The target is Internal virion protein A.

Target sequence: MIKAQIVPATAEHIEAIIPLVRQADIDEFLATNGWSPRRVLETGLRTSTFCCAGLINGEVVTVFGVAPASMIGGSGIPWLVGTDALEKYQRTFLRRCGKVVNAMLTVYPYLENYVDARNHTARIWLHWLGFTIDEPQPYGIKNLPFHRFHMERK

Starting binder sequence: MIDVYFPEAKKDGDGSAATLFFTIDGSSYMTLANRRYRDGESELDLYAMRTDGDDDDLSDDDLAELREIAQEILDEFEAEYAAAQAAQ

A model of the two together, with the target as the first chain:
Amino acid sequence: MIKAQIVPATAEHIEAIIPLVRQADIDEFLATNGWSPRRVLETGLRTSTFCCAGLINGEVVTVFGVAPASMIGGSGIPWLVGTDALEKYQRTFLRRCGKVVNAMLTVYPYLENYVDARNHTARIWLHWLGFTIDEPQPYGIKNLPFHRFHMERK
Amino acid sequence: MIDVYFPEAKKDGDGSAATLFFTIDGSSYMTLANRRYRDGESELDLYAMRTDGDDDDLSDDDLAELREIAQEILDEFEAEYAAAQAAQ
Repeated sequence: MIKAQIVPATAEHIEAIIPLVRQADIDEFLATNGWSPRRVLETGLRTSTFCCAGLINGEVVTVFGVAPASMIGGSGIPWLVGTDALEKYQRTFLRRCGKVVNAMLTVYPYLENYVDARNHTARIWLHWLGFTIDEPQPYGIKNLPFHRFHMERK
Repeated sequence: MIDVYFPEAKKDGDGSAATLFFTIDGSSYMTLANRRYRDGESELDLYAMRTDGDDDDLSDDDLAELREIAQEILDEFEAEYAAAQAAQ
């Protein structure tokens, strides 16, 4: 039986997930701003309104959260760092993520971020979760194609 | 009985937000609560979900108690924030 849990993220979860991060996510971070997985995760933990770890049978498979987009506070930046194990359990993951997105919309009436066009699995997940995904555009320090994705509280 | 084991509050724009992890009868939950001020009035939005399972029907009584707990946490946070601002 699969035991899936969401818990508050800790520095220990960040240490555990770093060697497990999906290559597509690593490539996306590099194309966005050149950041390592460690910098992404530590910045996310420090700056997010909330930051959670997803566990499958006690093992960390994702760290995710939402950060404020600006000092105004009306828009949130959802983010997720995943592992290959997360893909294995994606049905369970997506069921829980739908509820997490509703929680994020409670705090931020507008959610917006960018996903690397090469990150095909993440794009499928975002579409399944109900995000509107725009046409690709050049983005980040490598000027590679990214899709803006967004959702509004109804 | 709601047992909060991770209360956290943060400033968010001109309002504040609370993140709570709690248990009820051995099941684990989380909630996000956001309090905003508009035209001098506050409004609290709250969403709760189960974190260790998929069946997350909280009773109306539990939701009402959760709202009160979140309000107390945000009241304490905002008072501390205001006091810190006045001391600067």

Every structure and outcome described here was computed, and none was measured.

## Design 1: Asp12→Glu

In the starting binder, the first baseline, loop residue Asp12 lay against the target's Tyr108 and formed a hydrogen bond with it. The change to glutamate came out ahead in the prediction and became the baseline. Glu12 preserved those interactions and also reached the target's Val107, while the binder's Arg36 moved its hydrogen bond from the backbone of Val107 to that of Thr106. The extra methylene probably let the side chain cover more of this nonpolar patch.

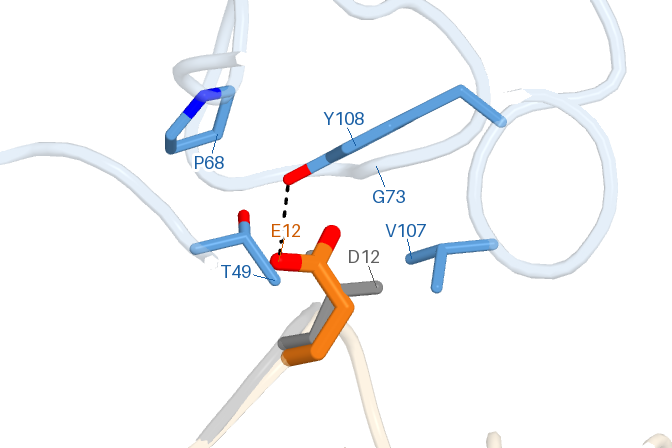
Asp12→Glu near the target's Val107 and Tyr108, with the old side chain gray, the new one orange and target residues blue. Throughout, dashed lines are the polar contacts of just the one model drawn; the text counts only contacts that most of the models share.

## Design 2: Leu46→Phe + Arg50→Lys + Gly53→Tyr

On the binder's fourth strand, Leu46 and Arg50 only grazed the target's Thr106 and Arg96, respectively, while the backbone of loop residue Gly53 hydrogen-bonded to Arg96. Together the changes were expected to hurt badly, and the baseline stood. The binder could no longer be placed reliably on the target. A bulky tyrosine may have strained the loop, but the loss could not be assigned to any one change.

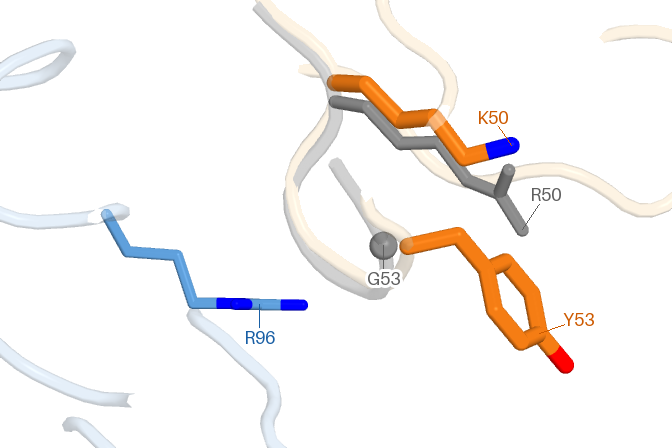
Gly53→Tyr and Arg50→Lys beside the target's Arg96.

## Design 3: Arg50→Val

The binder's Arg50, with its marginal contact to the target's Arg96, was now changed alone. The design came out far behind in the prediction and was dropped. Val50 merely brushed the target's Lys99, and the losses lay elsewhere, including the hydrogen bond from the binder's Thr51 backbone to Arg96. Direct contacts did not explain so large an effect; arginine may have helped hold the adjoining loop in shape.

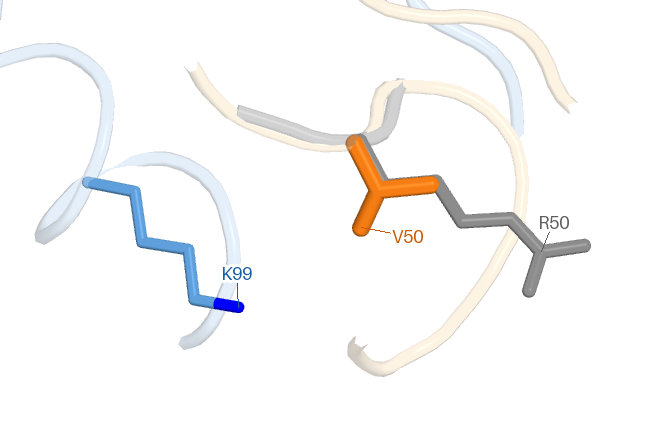
Arg50→Val with the target's Lys99.

## Design 4: Phe6→Lys + Glu12→Leu + Asn34→Ala

The binder's Phe6, on the first strand, rested on the target's Pro8. Its Glu12 engaged the target's Val107 and Tyr108, and its third-strand Asn34 also touched Val107. The combination was predicted to make little difference and was not kept. Each new side chain met the same partners, and Leu12 added the target's Gly73 while giving up the hydrogen bond to Tyr108. The changes may each have been harmless, or their effects may have cancelled.

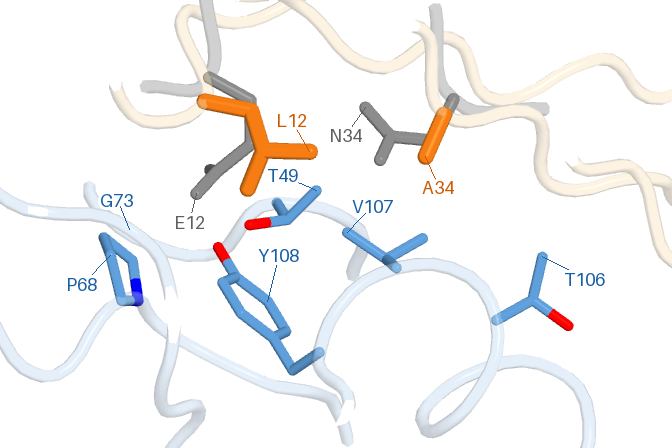
Glu12→Leu and Asn34→Ala around the target's Gly73, Val107 and Tyr108.

## Design 5: Asp54→Trp

The binder's loop residue Asp54 formed salt bridges with the target's Arg95 and Arg96, and its backbone hydrogen-bonded to Lys99 in the same helical stretch. Tryptophan was expected to hurt, so aspartate stayed. Trp54 lay against the arginines without making those polar interactions, and the binder's Thr51 lost its backbone bond to Arg96. A large neutral ring seemed a poor substitute for a negative charge beside so basic a surface.

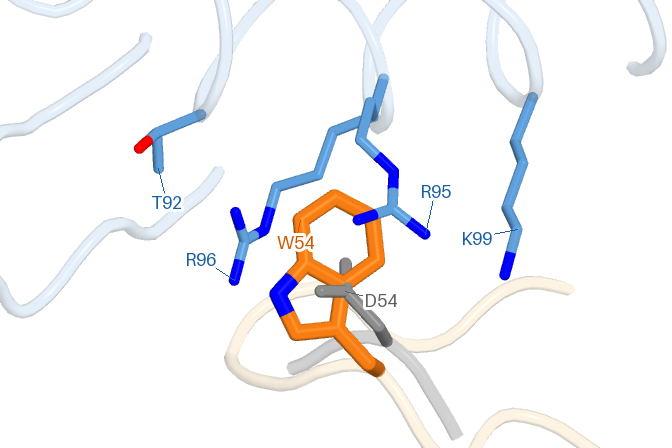
Asp54→Trp facing the target's Arg95, Arg96 and Lys99.

## Design 6: Phe6→Leu

This change replaced the binder's aromatic ring over the target's Pro8 with a branched aliphatic group. It fell behind in the prediction and was set aside. Leu6 still touched Pro8, but the binder's Phe21 lost contact with the target's Ile6, and its Arg36 lost the bond to the target's Thr106 backbone. Leucine's shape may have fitted less well, although the contacts gave no firm explanation.

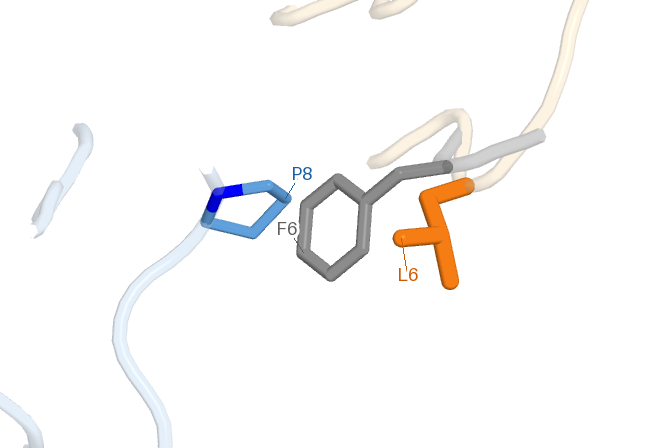
Phe6→Leu next to the target's Pro8.

## Design 7: Glu12→Phe

The binder's Glu12 lay across the target's Val107 and Tyr108, hydrogen-bonding to the latter. With phenylalanine there, the design came out behind in the prediction, leaving the baseline in place. The ring touched the same residues but could not make the hydrogen bond, and the binder's Asp56 lost its salt bridge to the target's Lys99. A rigid, bulky group may have been awkward to accommodate in this loop.

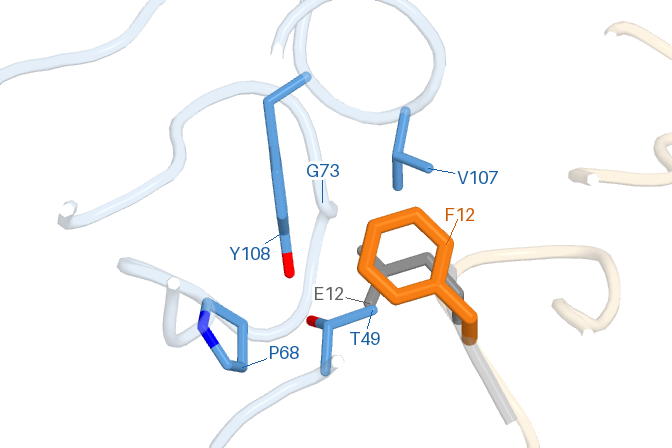
Glu12→Phe near the target's Val107 and Tyr108.

## Design 8: Phe6→Tyr

Tyrosine added a hydroxyl to the binder ring that sat on the target's Pro8. The prediction was essentially unchanged, and Phe6 was retained. Tyr6 made the same contact, with nothing gained or lost elsewhere, which suggested that the hydroxyl found no partner and caused no clash.

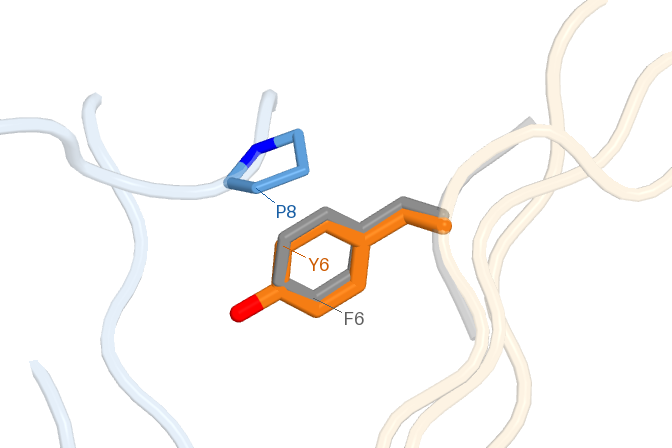
Phe6→Tyr beside the target's Pro8.

## Design 9: Asp54→Gln

Glutamine kept binder position 54 polar but removed the charge that paired with the target's Arg95 and Arg96. The change was expected to hurt and was not adopted. Gln54 made no lasting contact, and the backbones of the binder's Thr51 and Gly53 lost their bonds to Arg96. A new salt bridge from the binder's Asp55 to the target's Lys99 apparently did not compensate. Together with the tryptophan result, this suggested that the carboxylate anchored the loop.

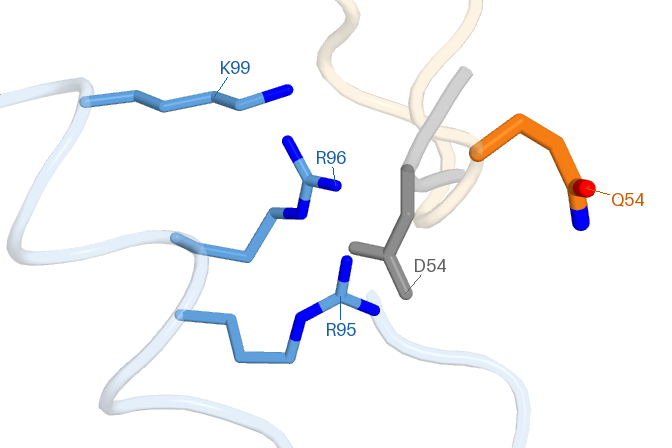
Asp54→Gln with the target's Arg95, Arg96 and Lys99.

## Design 10: Leu32→Val

Leu32, on the binder's third strand, sat in a hydrophobic patch formed by the target's Phe50, Ala103 and Val107. Valine was expected to help, and it joined Glu12 in the baseline. Although smaller, Val32 kept those partners and added the target's Thr106, while the binder's Arg36 regained a bond to the Val107 backbone. A compact, β-branched residue suits a strand and may have let the surfaces settle closer together.

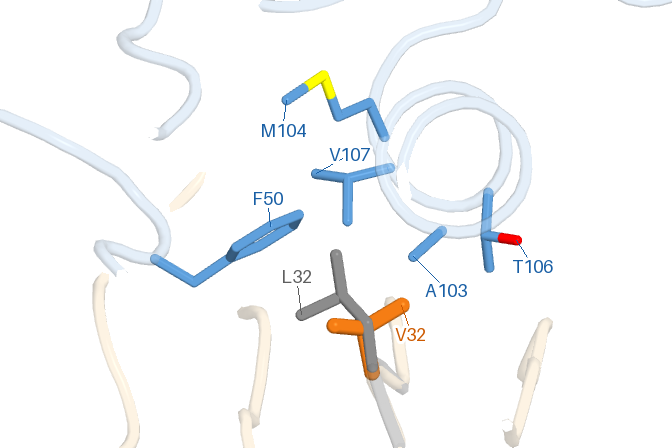
Leu32→Val among the target's Phe50, Ala103, Thr106 and Val107.

## Design 11: Lys10→Arg

On the binder's first strand, Lys10 hydrogen-bonded to the backbone of the target's Ser48 and touched the adjacent Thr49. Arginine came out about level in the prediction, so lysine remained. Arg10 added a bond to the target's Arg46 backbone and packing against Ser48. Such gains can be offset by the cost of shedding water and ordering a long side chain, as perhaps happened here.

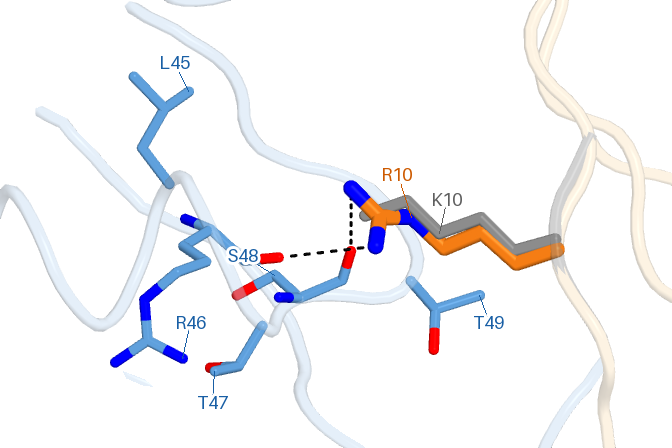
Lys10→Arg alongside the target's Arg46, Ser48 and Thr49.

## Design 12: Val32→Lys

The binder's Val32 was surrounded by the target's Phe50, Ala103, Thr106 and Val107. Lysine put the design far behind in the prediction, and valine was kept. No dependable model of the complex emerged. The likely cause was a long, charged side chain forced into a mostly nonpolar site with no acidic partner.

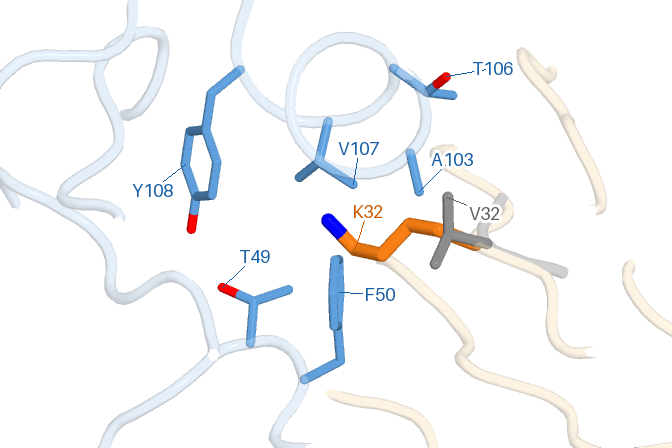
Val32→Lys, with the variant overlaid on the baseline's pose, near the target's Phe50, Ala103 and Val107.

## Design 13: Met49→Lys

Met49, on the binder's fourth strand, leaned against the target's Lys99 and Val100. The change was expected to hurt severely and was discarded. Again the binder had no well-defined position on the target. Lysine resembles methionine in length and flexibility, so its charge was the probable difficulty, close to the target's nonpolar Val100 and its positive Arg96 and Lys99.

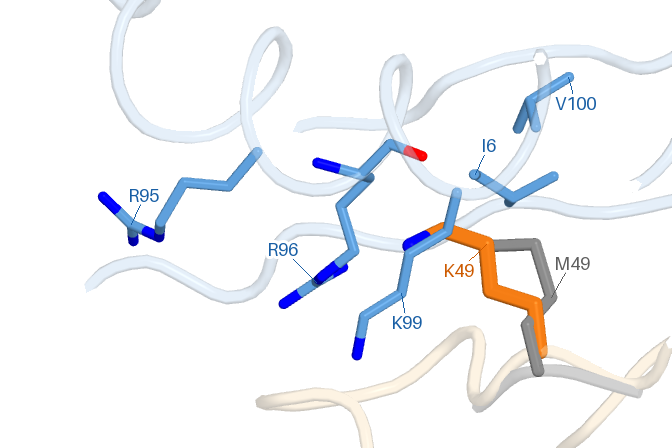
Met49→Lys, with the variant superimposed on the baseline's pose, near the target's Arg96, Lys99 and Val100.

## Design 14: Pro7→Ser + Glu12→Leu + Gly53→Ser

The binder's first-strand Pro7 had no persistent target contact. Its Glu12 engaged the target's Val107 and Tyr108, and its Gly53 backbone bonded to the target's Arg96. The design came out ahead in the prediction, and all three changes entered the baseline.

Ser7 likewise stayed out of contact, Leu12 kept the packing without the hydrogen bond, and Ser53 preserved the backbone bond. The binder's Asn34 gained hydrogen bonds to the target's backbone at Thr106 and Val107, and its Met49 reached the target's Arg96, though its Lys10 left the target's Thr49. Removing proline may have regularized the strand, and leucine may have suited the nonpolar patch, but no change was tested alone.

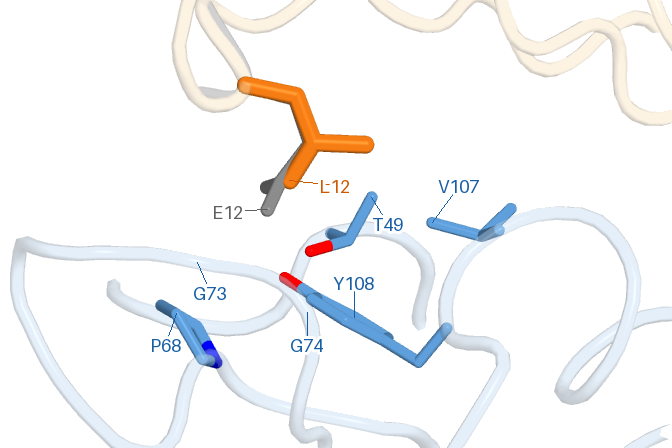
Glu12→Leu near the target's Val107 and Tyr108.

## Design 15: Phe6→Lys

The binder's Phe6, still resting on the target's Pro8, was this time changed to lysine by itself. The design tied roughly with the baseline in the prediction and was not carried forward. Lys6 touched Pro8, presumably through its methylene groups, so a ring did not appear essential. The binder's Phe21 lost the target's Ile6 and gained its Cys52, while the binder's Thr51 added a bond to the Ile6 backbone. These gains, absent with leucine, may have made up for the loss.

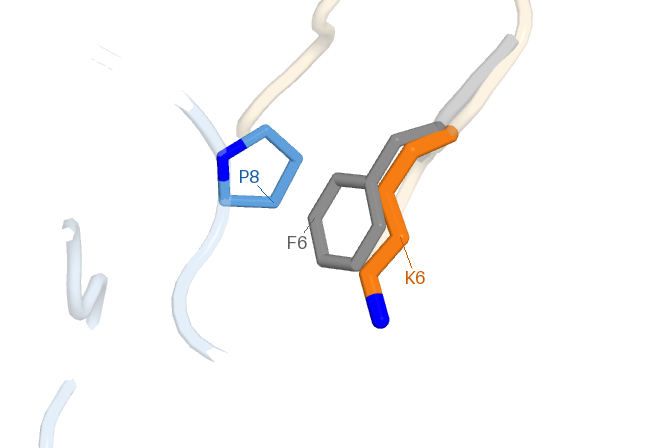
Phe6→Lys with the target's Pro8.

## Design 16: Asn34→Val

The binder's Asn34 touched the target's Val107 and hydrogen-bonded to the backbone there and at Thr106. Valine was expected neither to help nor to hurt, and asparagine stayed. Val34 gave up the bonds but nestled against Thr106 and Val107, and the binder's Asp45 also came to touch Thr106. Added packing seemed to balance the lost polar interactions.

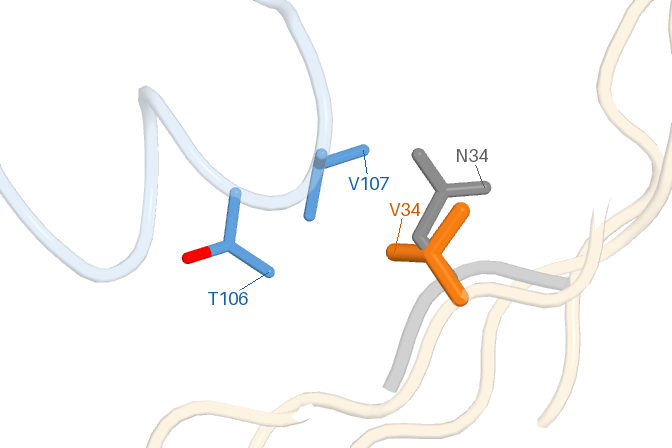
Asn34→Val beside the target's Thr106 and Val107.

## Design 17: Met49→Phe

In this baseline the binder's Met49 contacted the target's Arg96, Lys99 and Val100. Phenylalanine left the prediction about where it was and was not retained. The ring kept Lys99 and Val100 but lost Arg96, and the binder's Tyr47 gained a hydrogen bond to the target's Asn102. Set beside the lysine result, this implied that nonpolar character mattered more here than exact shape.

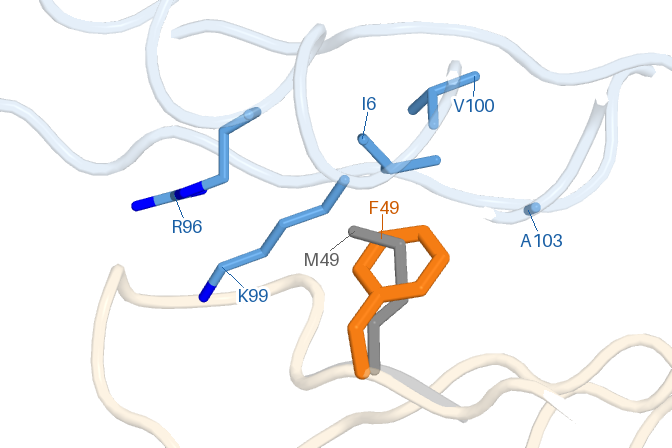
Met49→Phe among the target's Arg96, Lys99 and Val100.

## Design 18: Leu46→Met + Met49→Phe + Ser53→Gly

The binder's Leu46 skimmed the target's Thr106, its Met49 lay against the target's Arg96, Lys99 and Val100, and its Ser53 backbone bonded to Arg96. The combination came out about even in the prediction, so the baseline held. Met46 remained peripheral, Phe49 behaved as it had alone, and Gly53 kept the backbone bond, which needs no side chain. Both glycine and serine therefore seemed acceptable in this loop.

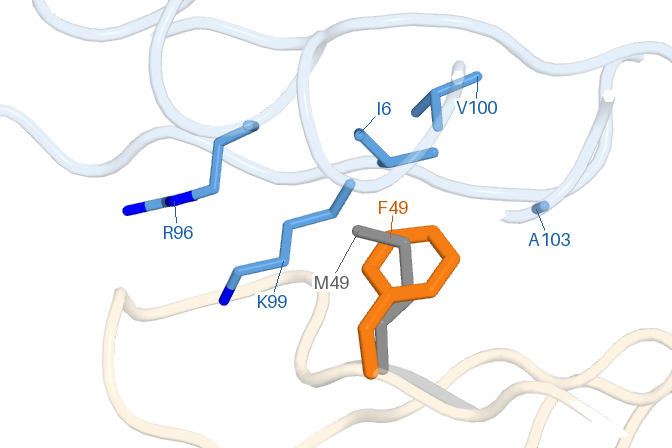
Met49→Phe in the combined design, with the target's Arg96, Lys99 and Val100.

## What the predictions favored

Design 14 was the best overall and came out far ahead of the start in the prediction. It carried Pro7→Ser + Asp12→Leu + Leu32→Val + Gly53→Ser.

Final binder sequence: MIDVYFSEAKKLGDGSAATLFFTIDGSSYMTVANRRYRDGESELDLYAMRTDSDDDDLSDDDLAELREIAQEILDEFEAEYAAAQAAQ

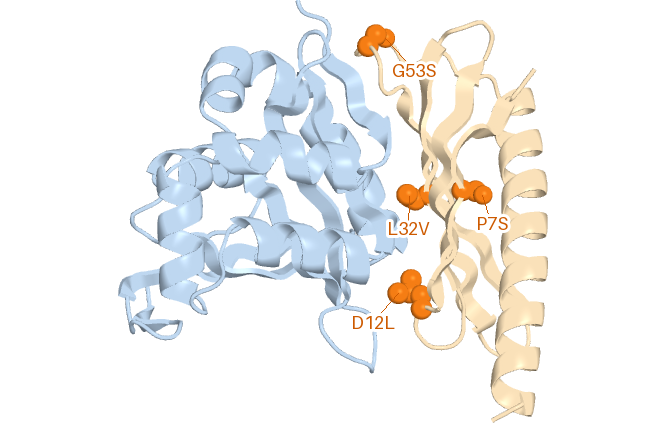
The whole final complex, with the target pale blue, the binder pale orange and side chains that differ from the start as orange spheres.

The predictions favored a binder sheet with a nonpolar center. Position 32 did best with compact valine against the target's Phe50, Ala103, Thr106 and Val107, and position 49 accepted methionine or phenylalanine against the target's Lys99 and Val100. The binder's Thr19, Phe21, Met30 and Tyr47 completed this face, and its Thr51 paired backbone to backbone with the target's Ile6, although none of these was varied.

Beside that center, the target's Arg95 and Arg96 favored a negative charge at binder position 54, preceded by a small residue at 53. The rim was more permissive. Binder position 12 did well with glutamate or, alongside other changes, leucine reaching the target's Val107 and Tyr108. Position 6 took phenylalanine, tyrosine or lysine, position 10 lysine or arginine, and position 34 asparagine or valine.

Among single changes to the binder, the predictions weighed most heavily against lysine at 32 or 49 and against exchanging Arg50 for valine, despite that arginine's scant contact with the target. They also disfavored leucine at 6, phenylalanine at 12 and loss of the charge at 54.